The target was the Rho GTPase-activating protein gacQ from Dictyostelium discoideum.

Target sequence: GSLPFLFEEELPTILVQTIDYLQLFGLQTPGIFRENGSLASIQSYRSLYDNDKPVNFPPHEAHVVASLLKAYLRELKVPLCTFEHYDMFIACESIADEKVKVELLKKVIAHLPPFNRKVMKYIFSFLQKVVENSNVNKMTPDALSIVFLPTILRPQANTDLEILQFTVEDSKSTKTLMSSILLNYDEIF

Starting nanobody, numbered sequentially along the chain rather than by an antibody scheme: EVQLVESGGGLVQPGGSLRLSCAASGFNIEDSYAISWVRRAPGKGEELVARIYPYSGSTSYADSVKGRFTISADISKNTAYLQMNSLRVEDTAVYYCARGYDSWYEDSYGYTFDYWGQGTLVTVSS

The two are predicted to dock like this:
Amino acid sequence: GSLPFLFEEELPTILVQTIDYLQLFGLQTPGIFRENGSLASIQSYRSLYDNDKPVNFPPHEAHVVASLLKAYLRELKVPLCTFEHYDMFIACESIADEKVKVELLKKVIAHLPPFNRKVMKYIFSFLQKVVENSNVNKMTPDALSIVFLPTILRPQANTDLEILQFTVEDSKSTKTLMSSILLNYDEIF
Amino acid sequence: EVQLVESGGGLVQPGGSLRLSCAASGFNIEDSYAISWVRRAPGKGEELVARIYPYSGSTSYADSVKGRFTISADISKNTAYLQMNSLRVEDTAVYYCARGYDSWYEDSYGYTFDYWGQGTLVTVSS
Repeated sequence: GSLPFLFEEELPTILVQTIDYLQLFGLQTPGIFRENGSLASIQSYRSLYDNDKPVNFPPHEAHVVASLLKAYLRELKVPLCTFEHYDMFIACESIADEKVKVELLKKVIAHLPPFNRKVMKYIFSFLQKVVENSNVNKMTPDALSIVFLPTILRPQANTDLEILQFTVEDSKSTKTLMSSILLNYDEIF
Repeated sequence: EVQLVESGGGLVQPGGSLRLSCAASGFNIEDSYAISWVRRAPGKGEELVARIYPYSGSTSYADSVKGRFTISADISKNTAYLQMNSLRVEDTAVYYCARGYDSWYEDSYGYTFDYWGQGTLVTVSS
């Protein structure tokens, strides 16, 4: 529907299944979330989920499964961080004092719809494990910020020109948001 | 100031070879970025030819160049290369080096490029 998540209180099946897989097979994969998997494979799995068919991922599909997770989040009609809170998230980036930035981030996340916050907590708990394995997978908090943040945070735009303007400006202004959340997870959630 | 400077283009006969270089400055190519070669031929928009993640050595190629082109990186020189063998007339294009990331936009597999070089012309003709 028009909401970012289903009307149910349970985590979406695709979210749980992809994260479960990646916890088993993705944490040691170099470039996880950075490198796309096969487009044909991603689209095949999407078709299965769209038609409520069983999905079973073979063991060597980490890039495909990571791509599928990012695609799911990117394609939500309303992003996980919501349009209403977009400007508040962007404002946090401009705060020089990290303690003040983290306090504001905690407040912004607390004001998200409760289900969105629940999903964020779930995803970021997993992403901490990715960061913990960065010596092998090469995905530091900064690397994840670049590739993952656009899947959960975007402006509401009324024209193609506004979309382009926001994308250019915001890529320059959101360098550390996700890193601040990941490094301060226990305080924020 | 991130910069990418291409070199090595020129005129070559069909079946010949060229090696393109992409010298990077303002960042280390071993950092978590992809380095790509993108070409623009007259009347054909942009085509992603090859890409490499230097930190892992992972590469990918367009079907049109598989087996003929090889992308590589020399981290110590902060430079990526595209070795082009068995060149064909249809390989004629301006070749750009670009830095970026894999992306996904609405049912489309894609790439995001944040910095581009100025391009180097490759002409393949008799």

Every structure and binding outcome here is a prediction from a modelled interface, not a measurement.

## Round 1: position 58

We began with a single mutation in the binder's CDR2, S to K at position 58. The starting nanobody could not be placed reliably on the target, so the serine had no known partner.

Scoring this mutation suggested unchanged binding, as poor as at the start. The longer, positively charged side chain left the placement just as uncertain. The starting sequence remained the reference, by which I mean the best design so far, on which each new round was built.

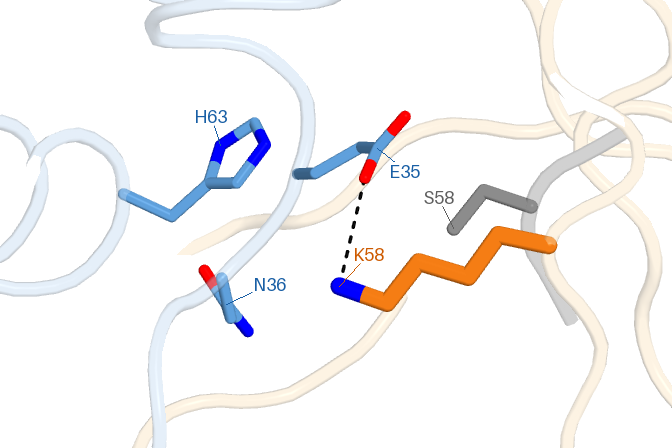
S to K at binder position 58, with the old side chain in gray, the new one in orange, and target residues E35, N36 and H63 in blue. Throughout, dashed lines are the polar contacts of just the one model drawn; the description keeps to bonds found in a majority of the models.

## Round 2: positions 103 and 106

Next came a pair in CDR3, S to E at position 103 and E to G at position 106. Neither old residue had contacts we could trust.

In silico, the pair did not alter affinity for the target. In effect it moved a negative charge along the loop and added a flexible glycine, but no convincing binding mode emerged. Neither mutation was kept from this round.

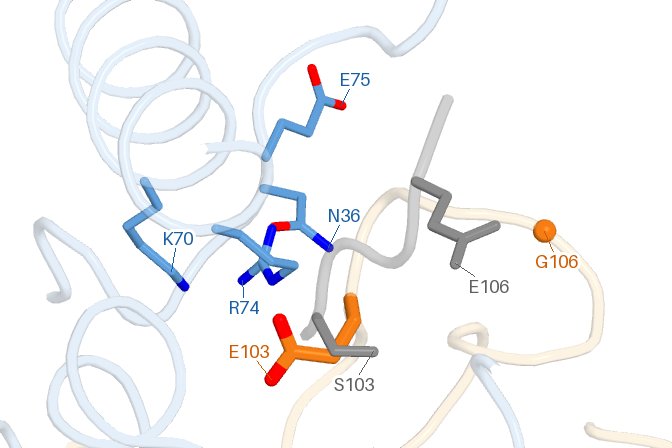
S to E at position 103 and E to G at position 106, shown with target N36, K70, R74 and E75.

## Round 3: positions 32, 104 and 105

This round combined S to T at position 32, in CDR1, with W to I at position 104 and Y to W at position 105, in CDR3. What the old side chains touched was unknown.

If these mutations were applied, the prediction went, binding would stay flat. Shifting the bulky tryptophan along by one residue did not settle the nanobody onto the target, and the reference stood.

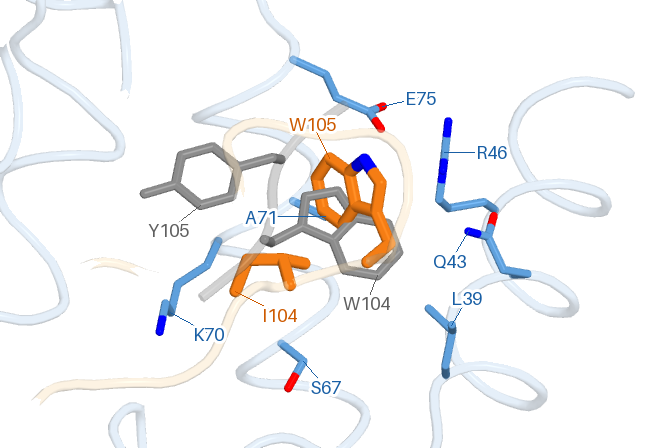
W to I at position 104 and Y to W at position 105, with target residues including L39, Q43, R46 and K70.

## Round 4: position 104

Here the binder's W104, still without an identifiable partner, was changed alone: W to L at position 104.

So here was the deal with the leucine variant: it was predicted to bind about as poorly as the reference. Its placement stayed unresolved, so trading that large ring for a smaller hydrophobic side chain was apparently not enough by itself. We stayed with the starting sequence.

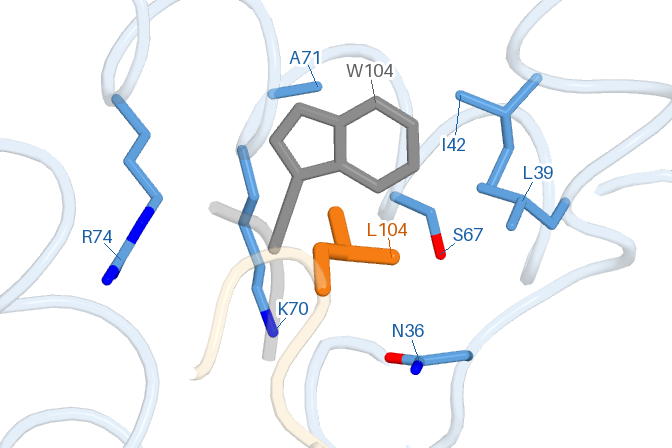
W to L at position 104, with target residues including N36, L39, I42 and R74.

## Round 5: positions 36 and 103

Then came S to H at position 36, in CDR1, together with S to E at position 103. Neither serine could be assigned a target contact.

Given these mutations, the variant was expected to surpass the reference in binding, and both were carried forward. There was still no dependable pose, so contacts could not explain the gain. Remember that the same glutamate had not helped in round 2. The histidine may have mattered, or the combination, but neither mutation was tested alone.

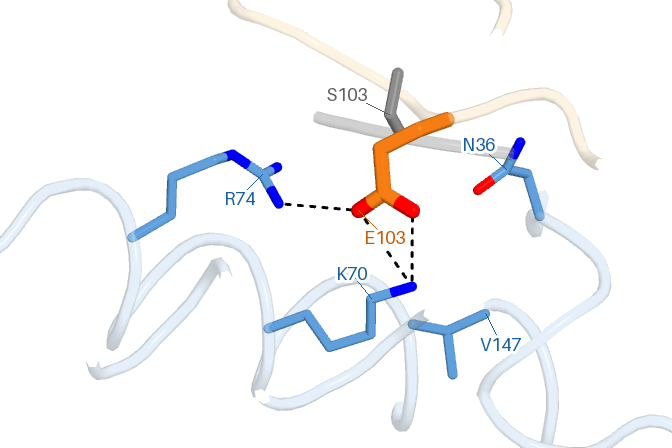
S to E at position 103, shown with target N36, K70, R74 and V147.

## Round 6: positions 32, 53, 56, 104 and 108

All three loops changed at once: S to K at position 32, Y to N at position 53, S to H at position 56, W to G at position 104 and S to F at position 108. The reference offered no firm picture of what those residues touched.

Carrying this set, the modelled complex appeared less stable than the reference, and the set was dropped. The variant could not be positioned with confidence either. Losing the aromatic side chains at 53 and 104 may have removed useful packing surface, but that was only a guess among so many changes.

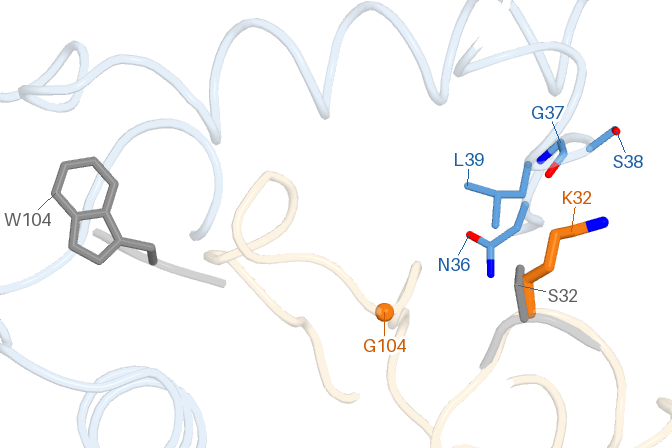
S to K at position 32 and W to G at position 104, with the old binder laid onto the new pose beside target N36, G37, S38 and L39.

## Round 7: positions 32, 33, 101, 103 and 107

In CDR1 we had S to I at position 32 and Y to W at position 33. In CDR3 we had Y to A at position 101, E to L at position 103 and D to L at position 107. Again, the old residues' partners were undefined.

Scoring these mutations suggested poorer binding, so the reference held. The set replaced a serine and two acids with greasy side chains, enlarged one ring and removed another. Without a trustworthy pose, the loss could not be traced to any one of them.

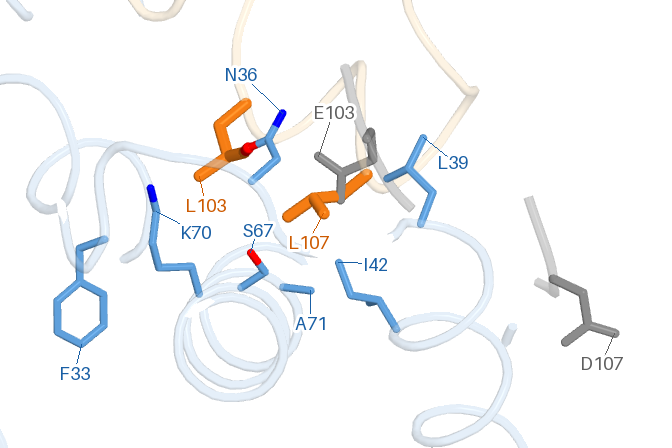
D to L at position 107 and E to L at position 103, with the old binder laid onto the new pose near target residues including F33, N36, L39 and K70.

## Round 8: positions 60, 104, 106, 109 and 112

This round brought S to Y at position 60, in CDR2, and four mutations in CDR3: W to I at position 104, E to G at position 106, Y to T at position 109 and T to F at position 112. None of the outgoing residues had an established contact.

In silico, the combination raised affinity by a large margin. It became the reference, and now we had a pose worth reading. The binder's I104 rested against target N36 and L39, while its backbone hydrogen-bonded to target R74. G106 just grazed target L39, Q43 and R46, and F112 lay against target L164 and V168. Y60 and T109 made no lasting contact.

Plausibly, a compact hydrophobic residue at 104 and a glycine at 106 let the loop fit close to the target helix bearing L39 and Q43. But each had appeared earlier, in other company, without helping, so the credit belonged to the set.

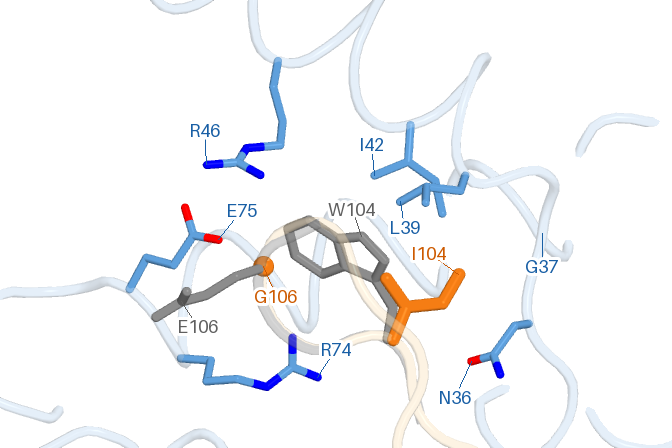
W to I at position 104 and E to G at position 106, with target residues including N36, L39, R46 and R74.

## Round 9: positions 30, 55 and 100

The mutations were E to Q at position 30, Y to L at position 55 and G to E at position 100. In the reference, E30 brushed target K138 and G100 brushed target R34. Y55 sat against target P30, G31, E35 and K138, and hydrogen-bonded to that E35.

If these changes were made, binding was predicted to go down sharply, and they were discarded. The well-defined pose was gone. Leucine has neither tyrosine's flat ring nor its hydroxyl, which made position 55 my first suspect. A glutamate could also have crowded the space at 100, and this round could not separate those ideas.

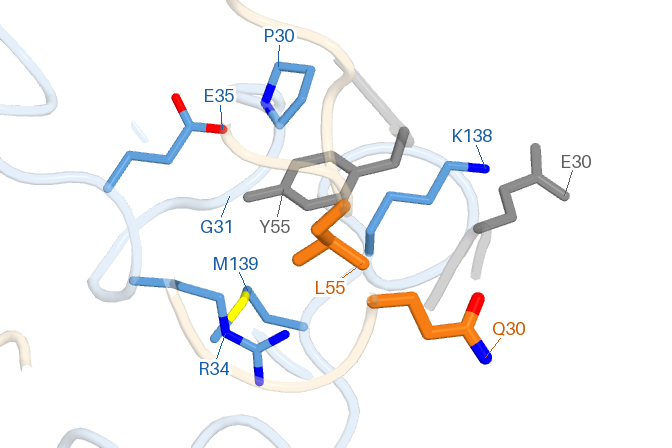
Y to L at position 55 and E to Q at position 30, with target P30, G31, R34, E35, K138 and M139.

## Round 10: positions 58, 109 and 111

Now we had S to Y at position 58, T to V at position 109 and Y to S at position 111. S58 made only a glancing contact with target E35, and the other two had no consistent partner.

Here was the deal with this variant: it was computed to bind far worse, so the reference stayed. The nanobody again lost its clear placement, which those sparse contacts did little to explain. Perhaps tyrosine was too bulky beside target E35, or perhaps the CDR3 mutations disturbed the loop's shape.

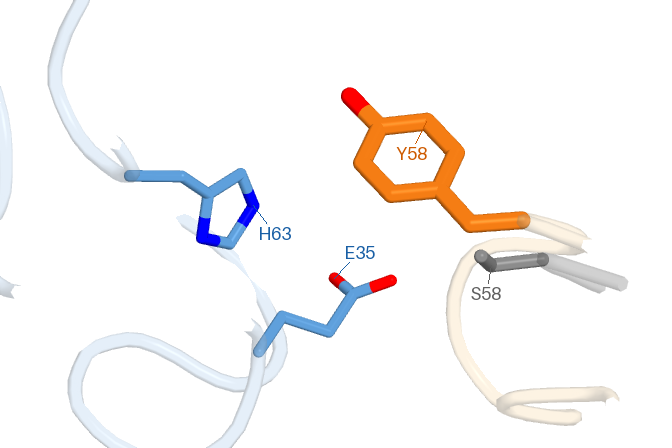
S to Y at position 58, shown with target E35 and H63.

## Round 11: positions 110, 111 and 112

Three neighbours in CDR3 changed: G to Y at position 110, Y to S at position 111 and F to E at position 112. Of the old residues, only F112 engaged the target steadily, at L164 and V168.

Given these mutations, the variant was expected to bind better than the reference, and it took over that role. The new Y110 leaned on target L164, E112 only skimmed target L164 and V168, and S111 had no steady partner. The ring at 110 may have made up for the one lost at 112, though no mutation was isolated. Notice that S111 had also been in round 10, so it was evidently tolerable in at least this setting.

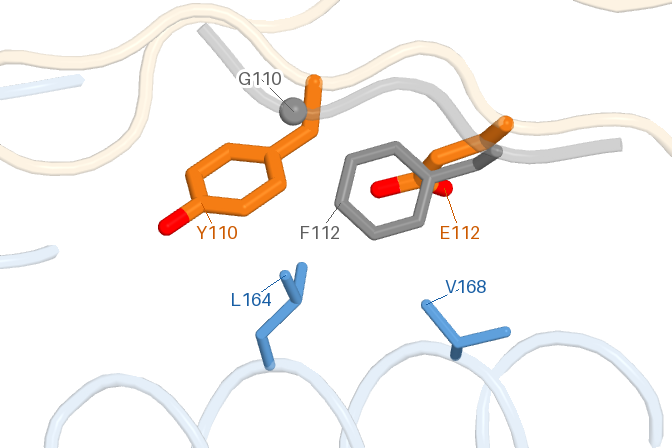
F to E at position 112 and G to Y at position 110, with target L164 and V168.

## Round 12: positions 29 and 31

Back in CDR1, the mutations were I to F at position 29 and D to S at position 31. Neither old residue kept up any contact with the target.

Carrying this pair, the modelled complex appeared more stable, and the variant became the reference. F29 stayed out of the interface, while S31 lightly touched target K138. That was little to account for a gain, and simple charge arguments did not help, since an acid near a lysine would ordinarily look attractive. An indirect effect on the shape of CDR1 seemed possible.

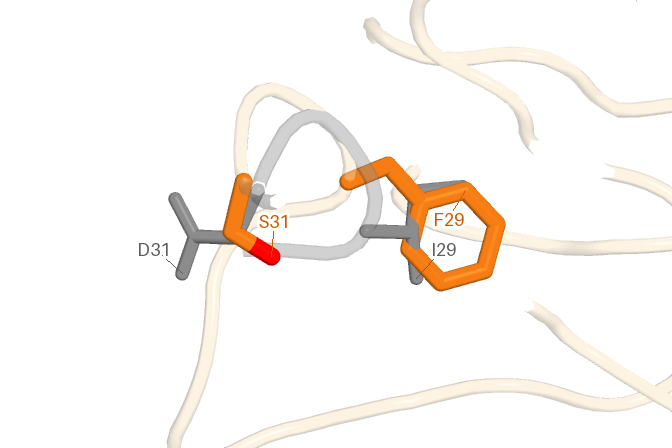
D to S at position 31 and I to F at position 29, with no target residue near enough to draw.

## Round 13: positions 31 and 112

This round paired S to D at position 31 with E to I at position 112. In the current reference, S31 had its light touch on target K138, and E112 no longer had a steady contact.

Scoring the pair suggested poorer binding, and it was not kept. D31 lost the touch on target K138, although I112 and the binder's Y105 both gained packing against target L164. So added contact did not guarantee a better prediction. Read alongside round 12, the result hinted that serine suited position 31 better than aspartate, though that position never changed alone.

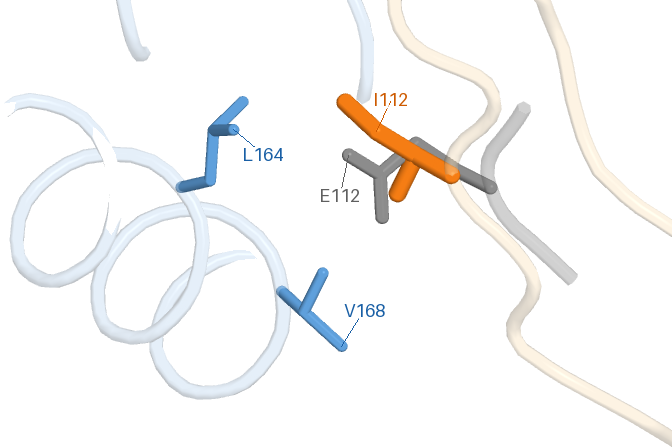
E to I at position 112, shown with target L164 and V168.

## Round 14: positions 32, 112 and 115

Here we had S to T at position 32, E to I at position 112 and Y to H at position 115. S32 hydrogen-bonded to target R34 through both backbone and side chain, and it also sat against target K138 and bonded to its backbone. E112 and Y115 had no regular partners.

In silico, these mutations left affinity about where it was, and the reference stayed. T32 kept the bonds to target R34 and nestled against target R34, K138 and M139, but lost the bond to the K138 backbone. I112 met target L164, Y105 reached target I163 and L164, and the binder's S58 gained a hydrogen bond to target E35. Gains and losses may have cancelled. Seeing I112 without a net penalty also pointed toward D31 as the trouble in round 13.

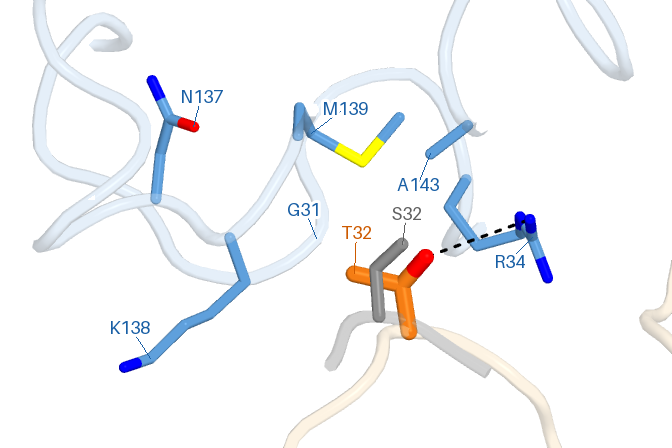
S to T at position 32, with target residues including R34, K138 and M139.

## Round 15: positions 112 and 115

The mutations were E to L at position 112 and Y to H at position 115, both replacing residues without a stable target contact.

If the pair was applied, binding was predicted to stay about flat, so the reference was retained. The binder's L112, Y105 and Y110 all gained packing against target L164, and Y105 also met target I163. Once more, covering this hydrophobic patch brought no clear benefit, perhaps because it contributed little beside the main site.

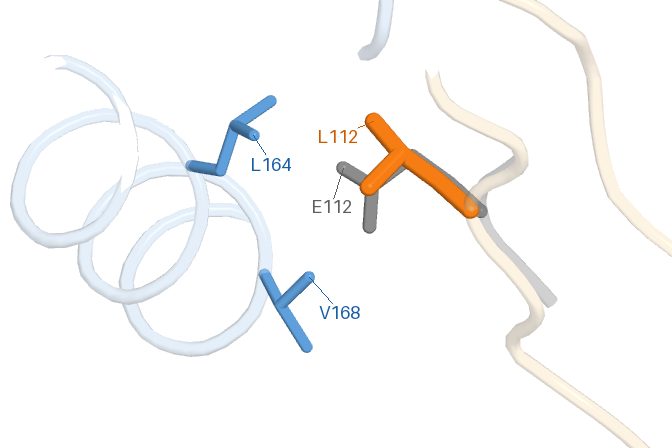
E to L at position 112, shown with target L164 and V168.

## The design and its target

The best design overall was the one from round 12: EVQLVESGGGLVQPGGSLRLSCAASGFNFESSYAIHWVRRAPGKGEELVARIYPYSGSTYYADSVKGRFTISADISKNTAYLQMNSLRVEDTAVYYCARGYDEIYGDSTYSEFDYWGQGTLVTVSS

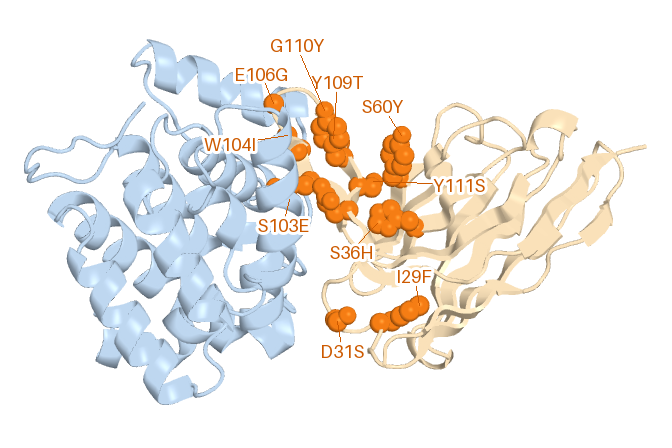
The whole final complex, with the target in pale blue, the binder in pale orange, and side chains that differ from the start as orange spheres.

This nanobody had acquired F29, S31, H36, Y60, E103, I104, G106, T109, Y110, S111 and E112. It was predicted to bind far better than the start, although its modelled interface was only moderately confident.

So what did gacQ want from a binder? Around target R34, E35 and K138, the predictions favored tyrosines and small hydrogen-bonding side chains. The binder's S32 bonded to target R34 and the K138 backbone, while Y55 and S56 bonded to target E35. Y55 also covered target P30, G31 and K138. The binder's Y33, Y53 and Y101 gathered around target R34, with Y33 extending to target I146 and Y101 to I146 and V147.

Along CDR3, they favored an acid at 103, which formed salt bridges with target K70 and R74, and a compact hydrophobic residue at 104, against target N36 and L39. An aromatic ring at 105 lay on target R74, and a glycine followed at 106. The backbone took part too, with binder D102, I104 and G106 bonding to target N36, R74 and Q43, respectively.

The predictions leaned against aspartate at binder position 31, against sets that stripped the tyrosines at 53, 55 or 101, and possibly against bulk at 58 or 100. They gave no reward for restoring a hydrophobic side chain at 112. Most of these lessons came from grouped mutations, so what the predictions favored was the arrangement as a whole: tyrosines and serines around target R34 and E35, and a close-fitting CDR3 with an acid facing target K70 and R74.